Engineer: The target is a DUF1822 family protein from Cyanophyceae, possibly a single domain of it. Its site is a stretch of strands and neighbouring loops, and the binder is a nanobody, numbered sequentially along its chain.

Target: MRSREIKDDIIERAKKITLGLSADSQQVDLVVSQWLAENQEVGFLFQVHPTKDNEFLPLGLKLKVMLESDSEEVEAQEADSWIQIALTELPGKLVTVKISLYDESVTEGFVA

Starting nanobody: EVQLVESGGGLVEAGGSLRLSCVASGLTFIIYAMAWFRQVPGQEREFVSHILWINGITYYADSVKGRFTISRDNAKNAMYLQMNELKPDDTAVYYCAANLDVKHGNPLPEYYDFWGQGTQVTVSS

Analyst: All structures and binding effects here are computed estimates that only experiments could confirm. Initially, the binder's CDR3 lies along target residues Glu72 to Gln84, while CDR2 meets target Trp35, Ser81 and Trp82.

Engineer: The first step is T28K/Y111L. Thr28 in CDR1 grazes target Arg4, and Tyr111 in CDR3 hydrogen-bonds to target Gln77. How does the interaction change?

Analyst: It is predicted to diminish, and the binder has no reliable placement. Leucine cannot make that hydrogen bond, and lysine may repel the arginine, but either replacement could be responsible.

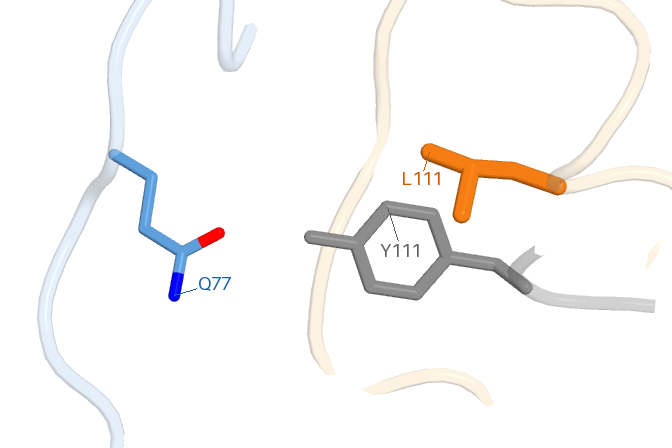
Y111L beside target Gln77, with the old side chain gray, the new one orange and target residues blue. Throughout, dashed lines are the polar contacts of just the one model drawn; the discussion ignores those that don't recur across predictions.

Engineer: Is F29S/Y32F, in CDR1, an improvement? Phe29 brushes target Arg4, and Tyr32 has no consistent contact.

Analyst: Yes, a predicted improvement, and both carry forward. Neither new residue holds the target, but the binder shifts: its Tyr59 gains a hydrogen bond to target Gln47, while its Tyr111 loses the one to target Gln77. The benefit may be indirect, through loop shape.

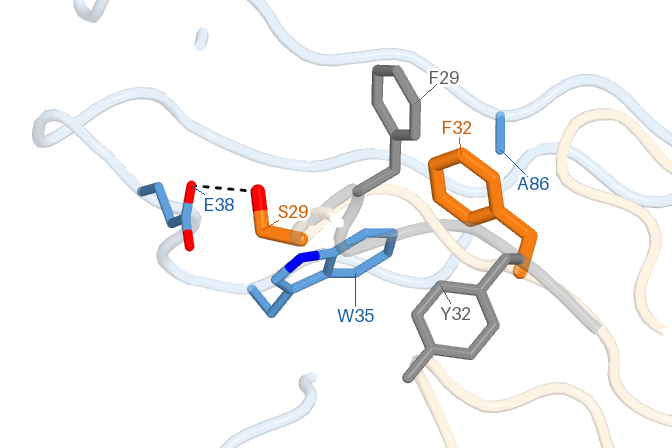
F29S/Y32F near target Trp35, Glu38 and Ala86, with the old binder laid onto the new pose.

Engineer: What is the verdict on Y59T/H104W? Tyr59 in CDR2 touches target Arg2 and Trp82 and bonds to Gln47. His104 in CDR3 rests against target Val74 and hydrogen-bonds to Asp80.

Analyst: Very unfavourable; predicted binding falls sharply, leaving no dependable pose. Threonine may be too short, or tryptophan too bulky.

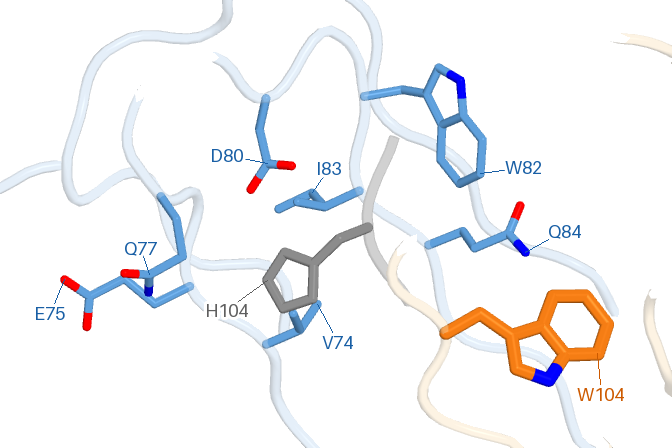
H104W near target Val74, Asp80 and Trp82, with the variant laid onto the earlier design's pose.

Engineer: Weaker or stronger with L100I? Leu100 in CDR3 makes no lasting target contact.

Analyst: Neither, by prediction, so leucine stays. Isoleucine also sits clear of the target, which probably explains why this similar side chain changes little.

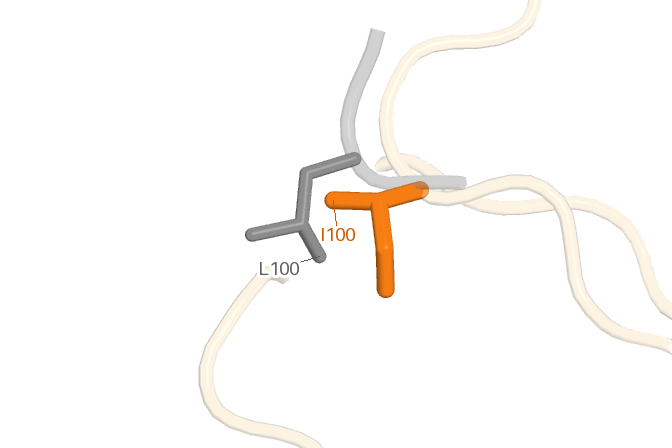
L100I, with no target residue close enough to be drawn.

Engineer: How does Y59D/H104Y alter the interaction? It replaces the same tyrosine by target Gln47 and histidine by target Asp80.

Analyst: The predicted interaction is greatly diminished, and no pose is convincing. Aspartate gives up an aromatic surface and tyrosine outgrows histidine, though their effects cannot be separated.

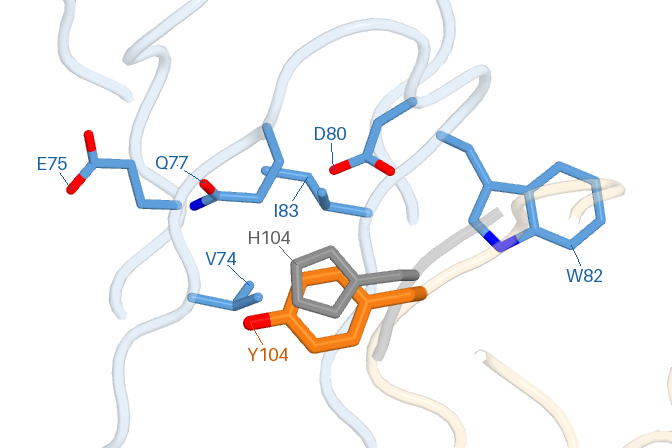
H104Y near target Val74, Gln77 and Asp80.

Engineer: Does D101S improve on the best design so far? Asp101 in CDR3 sits near the like charge of target Glu72.

Analyst: No, it is a predicted setback. Serine makes no regular contact, and the binder moves, losing its Tyr59 bond to target Gln47. Removing repulsion ought to help, so the aspartate may be supporting the loop's shape.

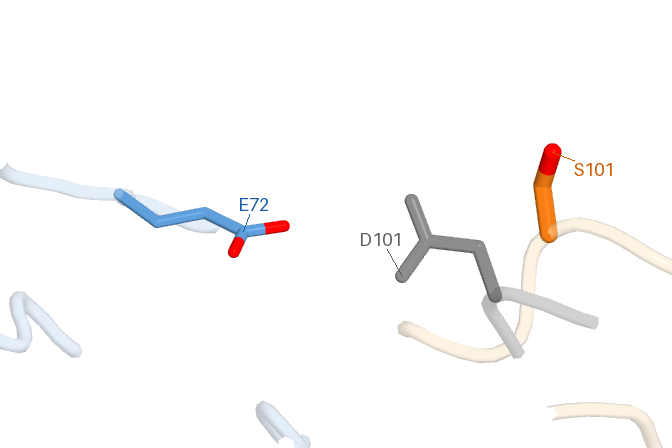
D101S beside target Glu72.

Engineer: What verdict for F32Y/H104N? Phe32 has no stable target contact, while His104 meets target Val74 and Asp80.

Analyst: Strongly unfavourable in the prediction, with the binder's position uncertain. Asparagine can hydrogen-bond but lacks a ring to lay against the valine. The restored tyrosine may contribute too.

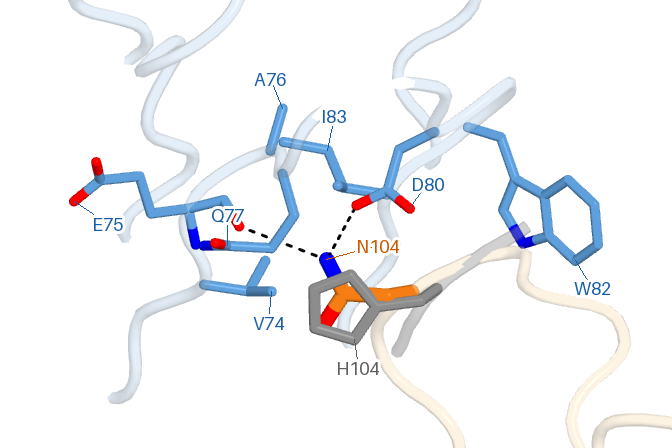
H104N near target Val74, Gln77 and Asp80.

Engineer: Weaker or stronger with N106R? Asn106 in CDR3 has a backbone hydrogen bond with target Asp80.

Analyst: Weaker, as modelled. Arginine forms a salt bridge with target Asp80 and a hydrogen bond to Gln77, but the binder shifts and its Tyr59 leaves target Gln47 and Trp82. Accommodating the long side chain may cost more than it earns.

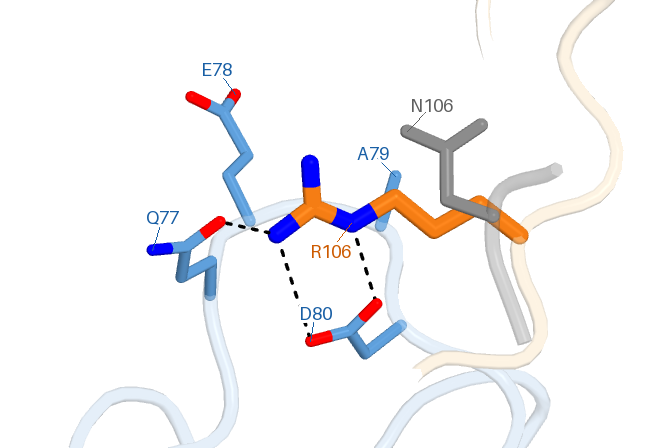
N106R beside target Gln77 to Asp80.

Engineer: What does G105D do to the interaction? Gly105 in CDR3 uses its backbone to hydrogen-bond with target Asp80 and Trp82.

Analyst: It is expected to diminish it. Aspartate bonds to target Ser81 and Trp82, but binder Asn106 loses its backbone bond with target Asp80. The loop probably prefers glycine's flexibility, and an acid may be unwelcome so near that aspartate.

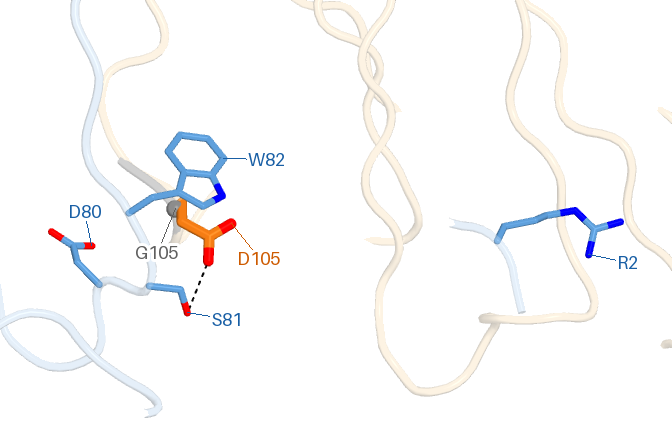
G105D beside target Asp80, Ser81 and Trp82.

Engineer: Is H104R alone an improvement? The histidine touches target Val74 and hydrogen-bonds to Asp80.

Analyst: No, predicted binding drops. Arginine keeps the valine contact and makes a salt bridge with target Asp80, yet the pose shifts and binder Tyr59 loses target Gln47. Fit seems to matter more here than opposite charge.

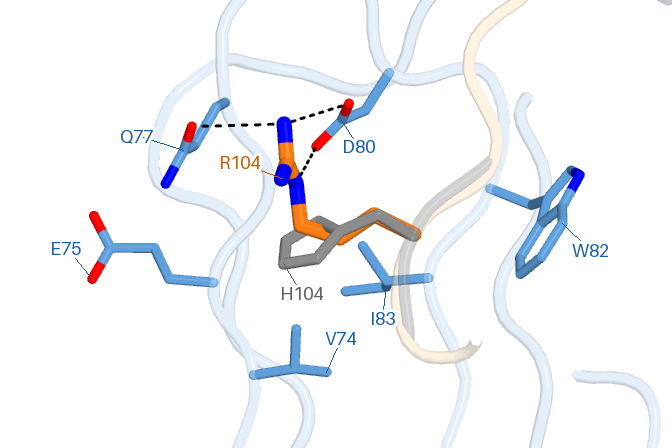
H104R near target Val74, Gln77 and Asp80.

Engineer: How would you judge L52S? Leu52 in CDR2 only skims target Leu45, Gln47 and Gln84.

Analyst: Very favourable; predicted binding rises greatly, making this the best design so far. Serine hydrogen-bonds to target Gln47, which binder Tyr59 releases, and touches target Trp82. The binder resettles with its Ile30 and Ile31 against target Trp35, and Ile31 also meets target Leu45. A small polar side chain probably lets these hydrophobic surfaces meet.

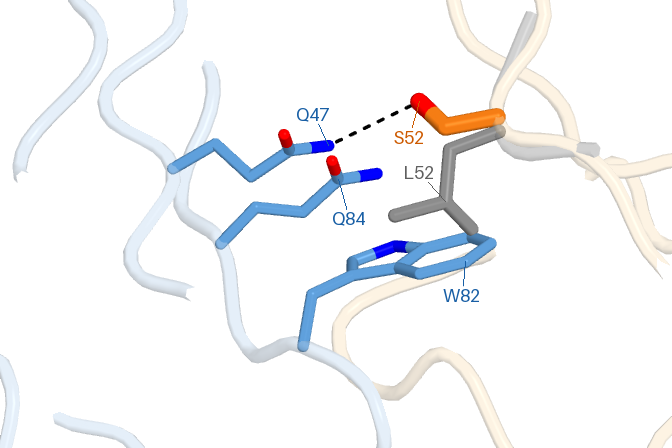
L52S near target Gln47, Trp82 and Gln84, with the old binder laid onto the new pose.

Engineer: Weaker or stronger with S52E/N106L? Ser52 contacts target Gln47 and Trp82, and Asn106 now hydrogen-bonds to target Asp80 and the Glu78 backbone.

Analyst: Much weaker by prediction, without a trustworthy pose. Glutamate may crowd the serine's space, and leucine's side chain cannot hydrogen-bond. Either could account for it.

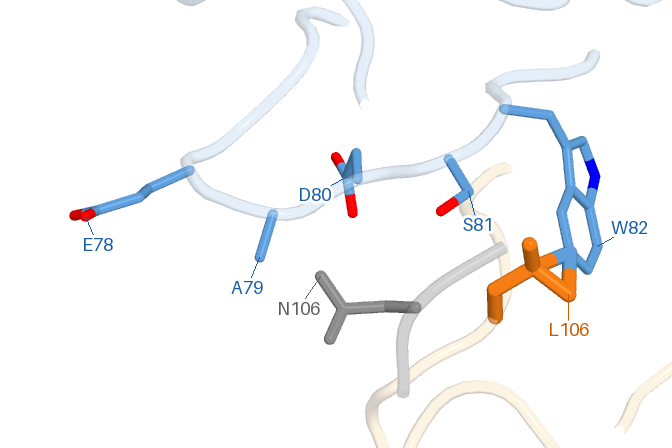
N106L beside target Glu78 to Trp82.

Engineer: How does P107L/Y111T, in CDR3, affect the interaction? Pro107 lies against target Phe56 and Ala79, and Tyr111 again bonds to target Gln77.

Analyst: The computed interaction is greatly diminished. Leucine keeps target Phe56 and adds a backbone bond with Ala79, but threonine loses target Gln77, and binder Ile31 leaves target Leu45. Threonine may lack the reach, though neither replacement is isolated.

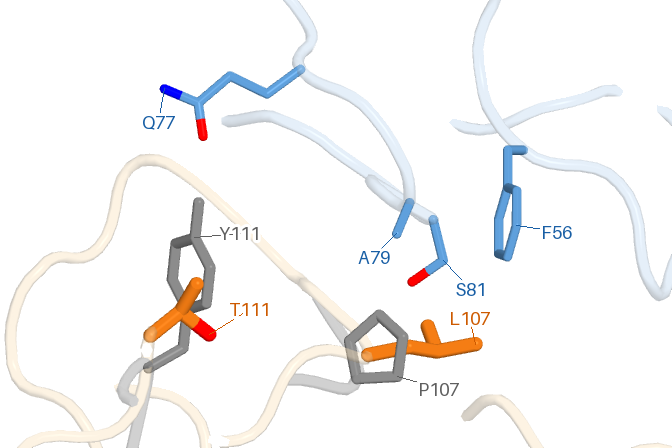
P107L/Y111T near target Phe56, Gln77 and Ala79.

Engineer: Is H104R an improvement now that Ser52 is present? His104 touches target Val74 and Gln77 and bonds to Asp80.

Analyst: No, it is a large predicted setback. The salt bridge with target Asp80 forms again, but binder Ser52 loses target Trp82, and binder Asn106 loses the target's Glu78 backbone. Arginine apparently disturbs the surrounding fit in both settings.

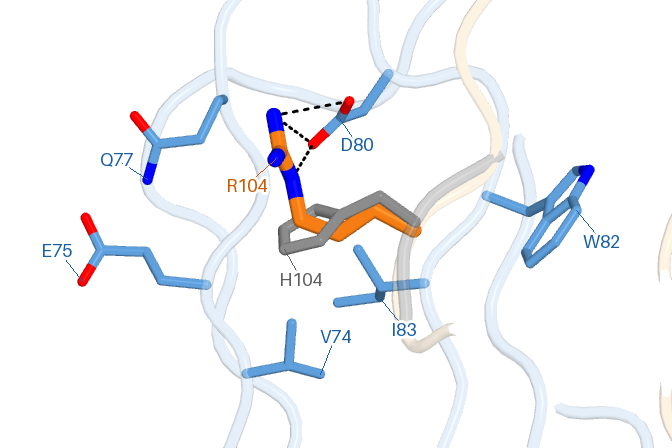
H104R near target Val74, Asp80 and Trp82.

Engineer: And the verdict on N106E? Asn106 bonds to target Asp80 and the Glu78 backbone.

Analyst: Highly unfavourable; predicted binding falls steeply, and the placement becomes unreliable. Glutamate cannot donate hydrogen bonds and probably repels this acidic loop. Since arginine also lost ground, a compact neutral donor seems preferable.

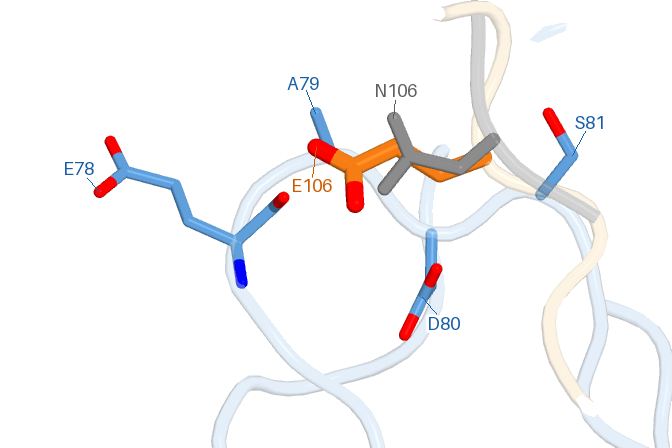
N106E beside target Glu78, Ala79 and Asp80.

Engineer: Weaker or stronger with K103Y/P107G, both in CDR3? Lys103 has a salt bridge with target Glu72, touches Val74 and pairs backbones with Gln84. Pro107 contacts target Phe56 and Ala79.

Analyst: Stronger, as predicted, and both are kept. Tyrosine hydrogen-bonds to target Glu72, retains Val74 and Gln84, and reaches Ile85. Glycine merely grazes target Ala79, while binder Tyr59 gains a bond to target His49. Broader packing or a freer loop could explain the gain.

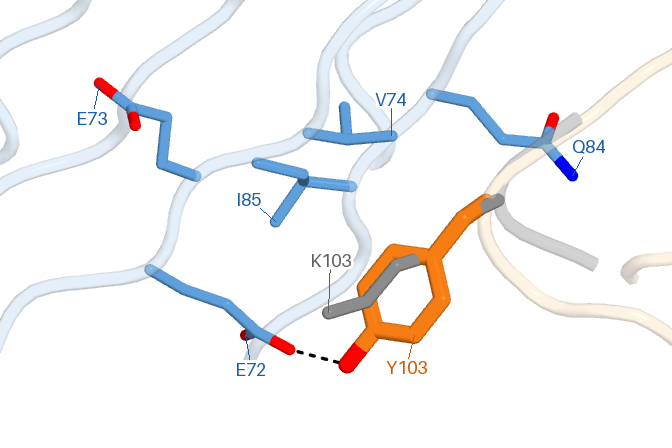
K103Y near target Glu72, Val74, Gln84 and Ile85.

Engineer: Which design is best overall?

Analyst: The one carrying F29S/Y32F/L52S/K103Y/P107G. Its predicted binding is far better than the start's, with a confidently modelled interface.

Final nanobody: EVQLVESGGGLVEAGGSLRLSCVASGLTSIIFAMAWFRQVPGQEREFVSHISWINGITYYADSVKGRFTISRDNAKNAMYLQMNELKPDDTAVYYCAANLDVYHGNGLPEYYDFWGQGTQVTVSS

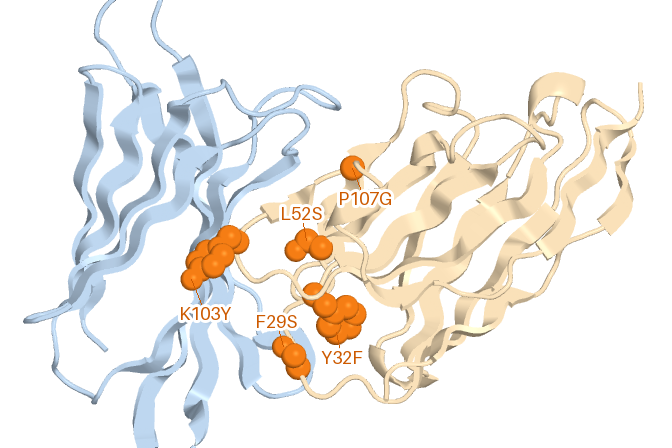
The final complex, with the target pale blue, the binder pale orange and side chains that differ from the start as orange spheres.

Engineer: So what does this target want from a binder?

Analyst: The predictions favor a small polar side chain at binder position 52, beside target Gln47 and Trp82, with hydrophobic Ile30, Ile31 and Ile54 covering target Trp35. In CDR3, they favor histidine at 104, glycine at 105 and asparagine at 106 along the target's Asp80 loop and adjoining strand, with Asp101 retained. Tyrosines at binder positions 59, 103 and 111 combine reach with hydrogen bonding, though their support comes only from paired replacements.

Avoid bulk at 52 and charged replacements at 104 to 106. Around target Asp80, acids are predicted to hurt binding, and so are arginines, even when they form a salt bridge.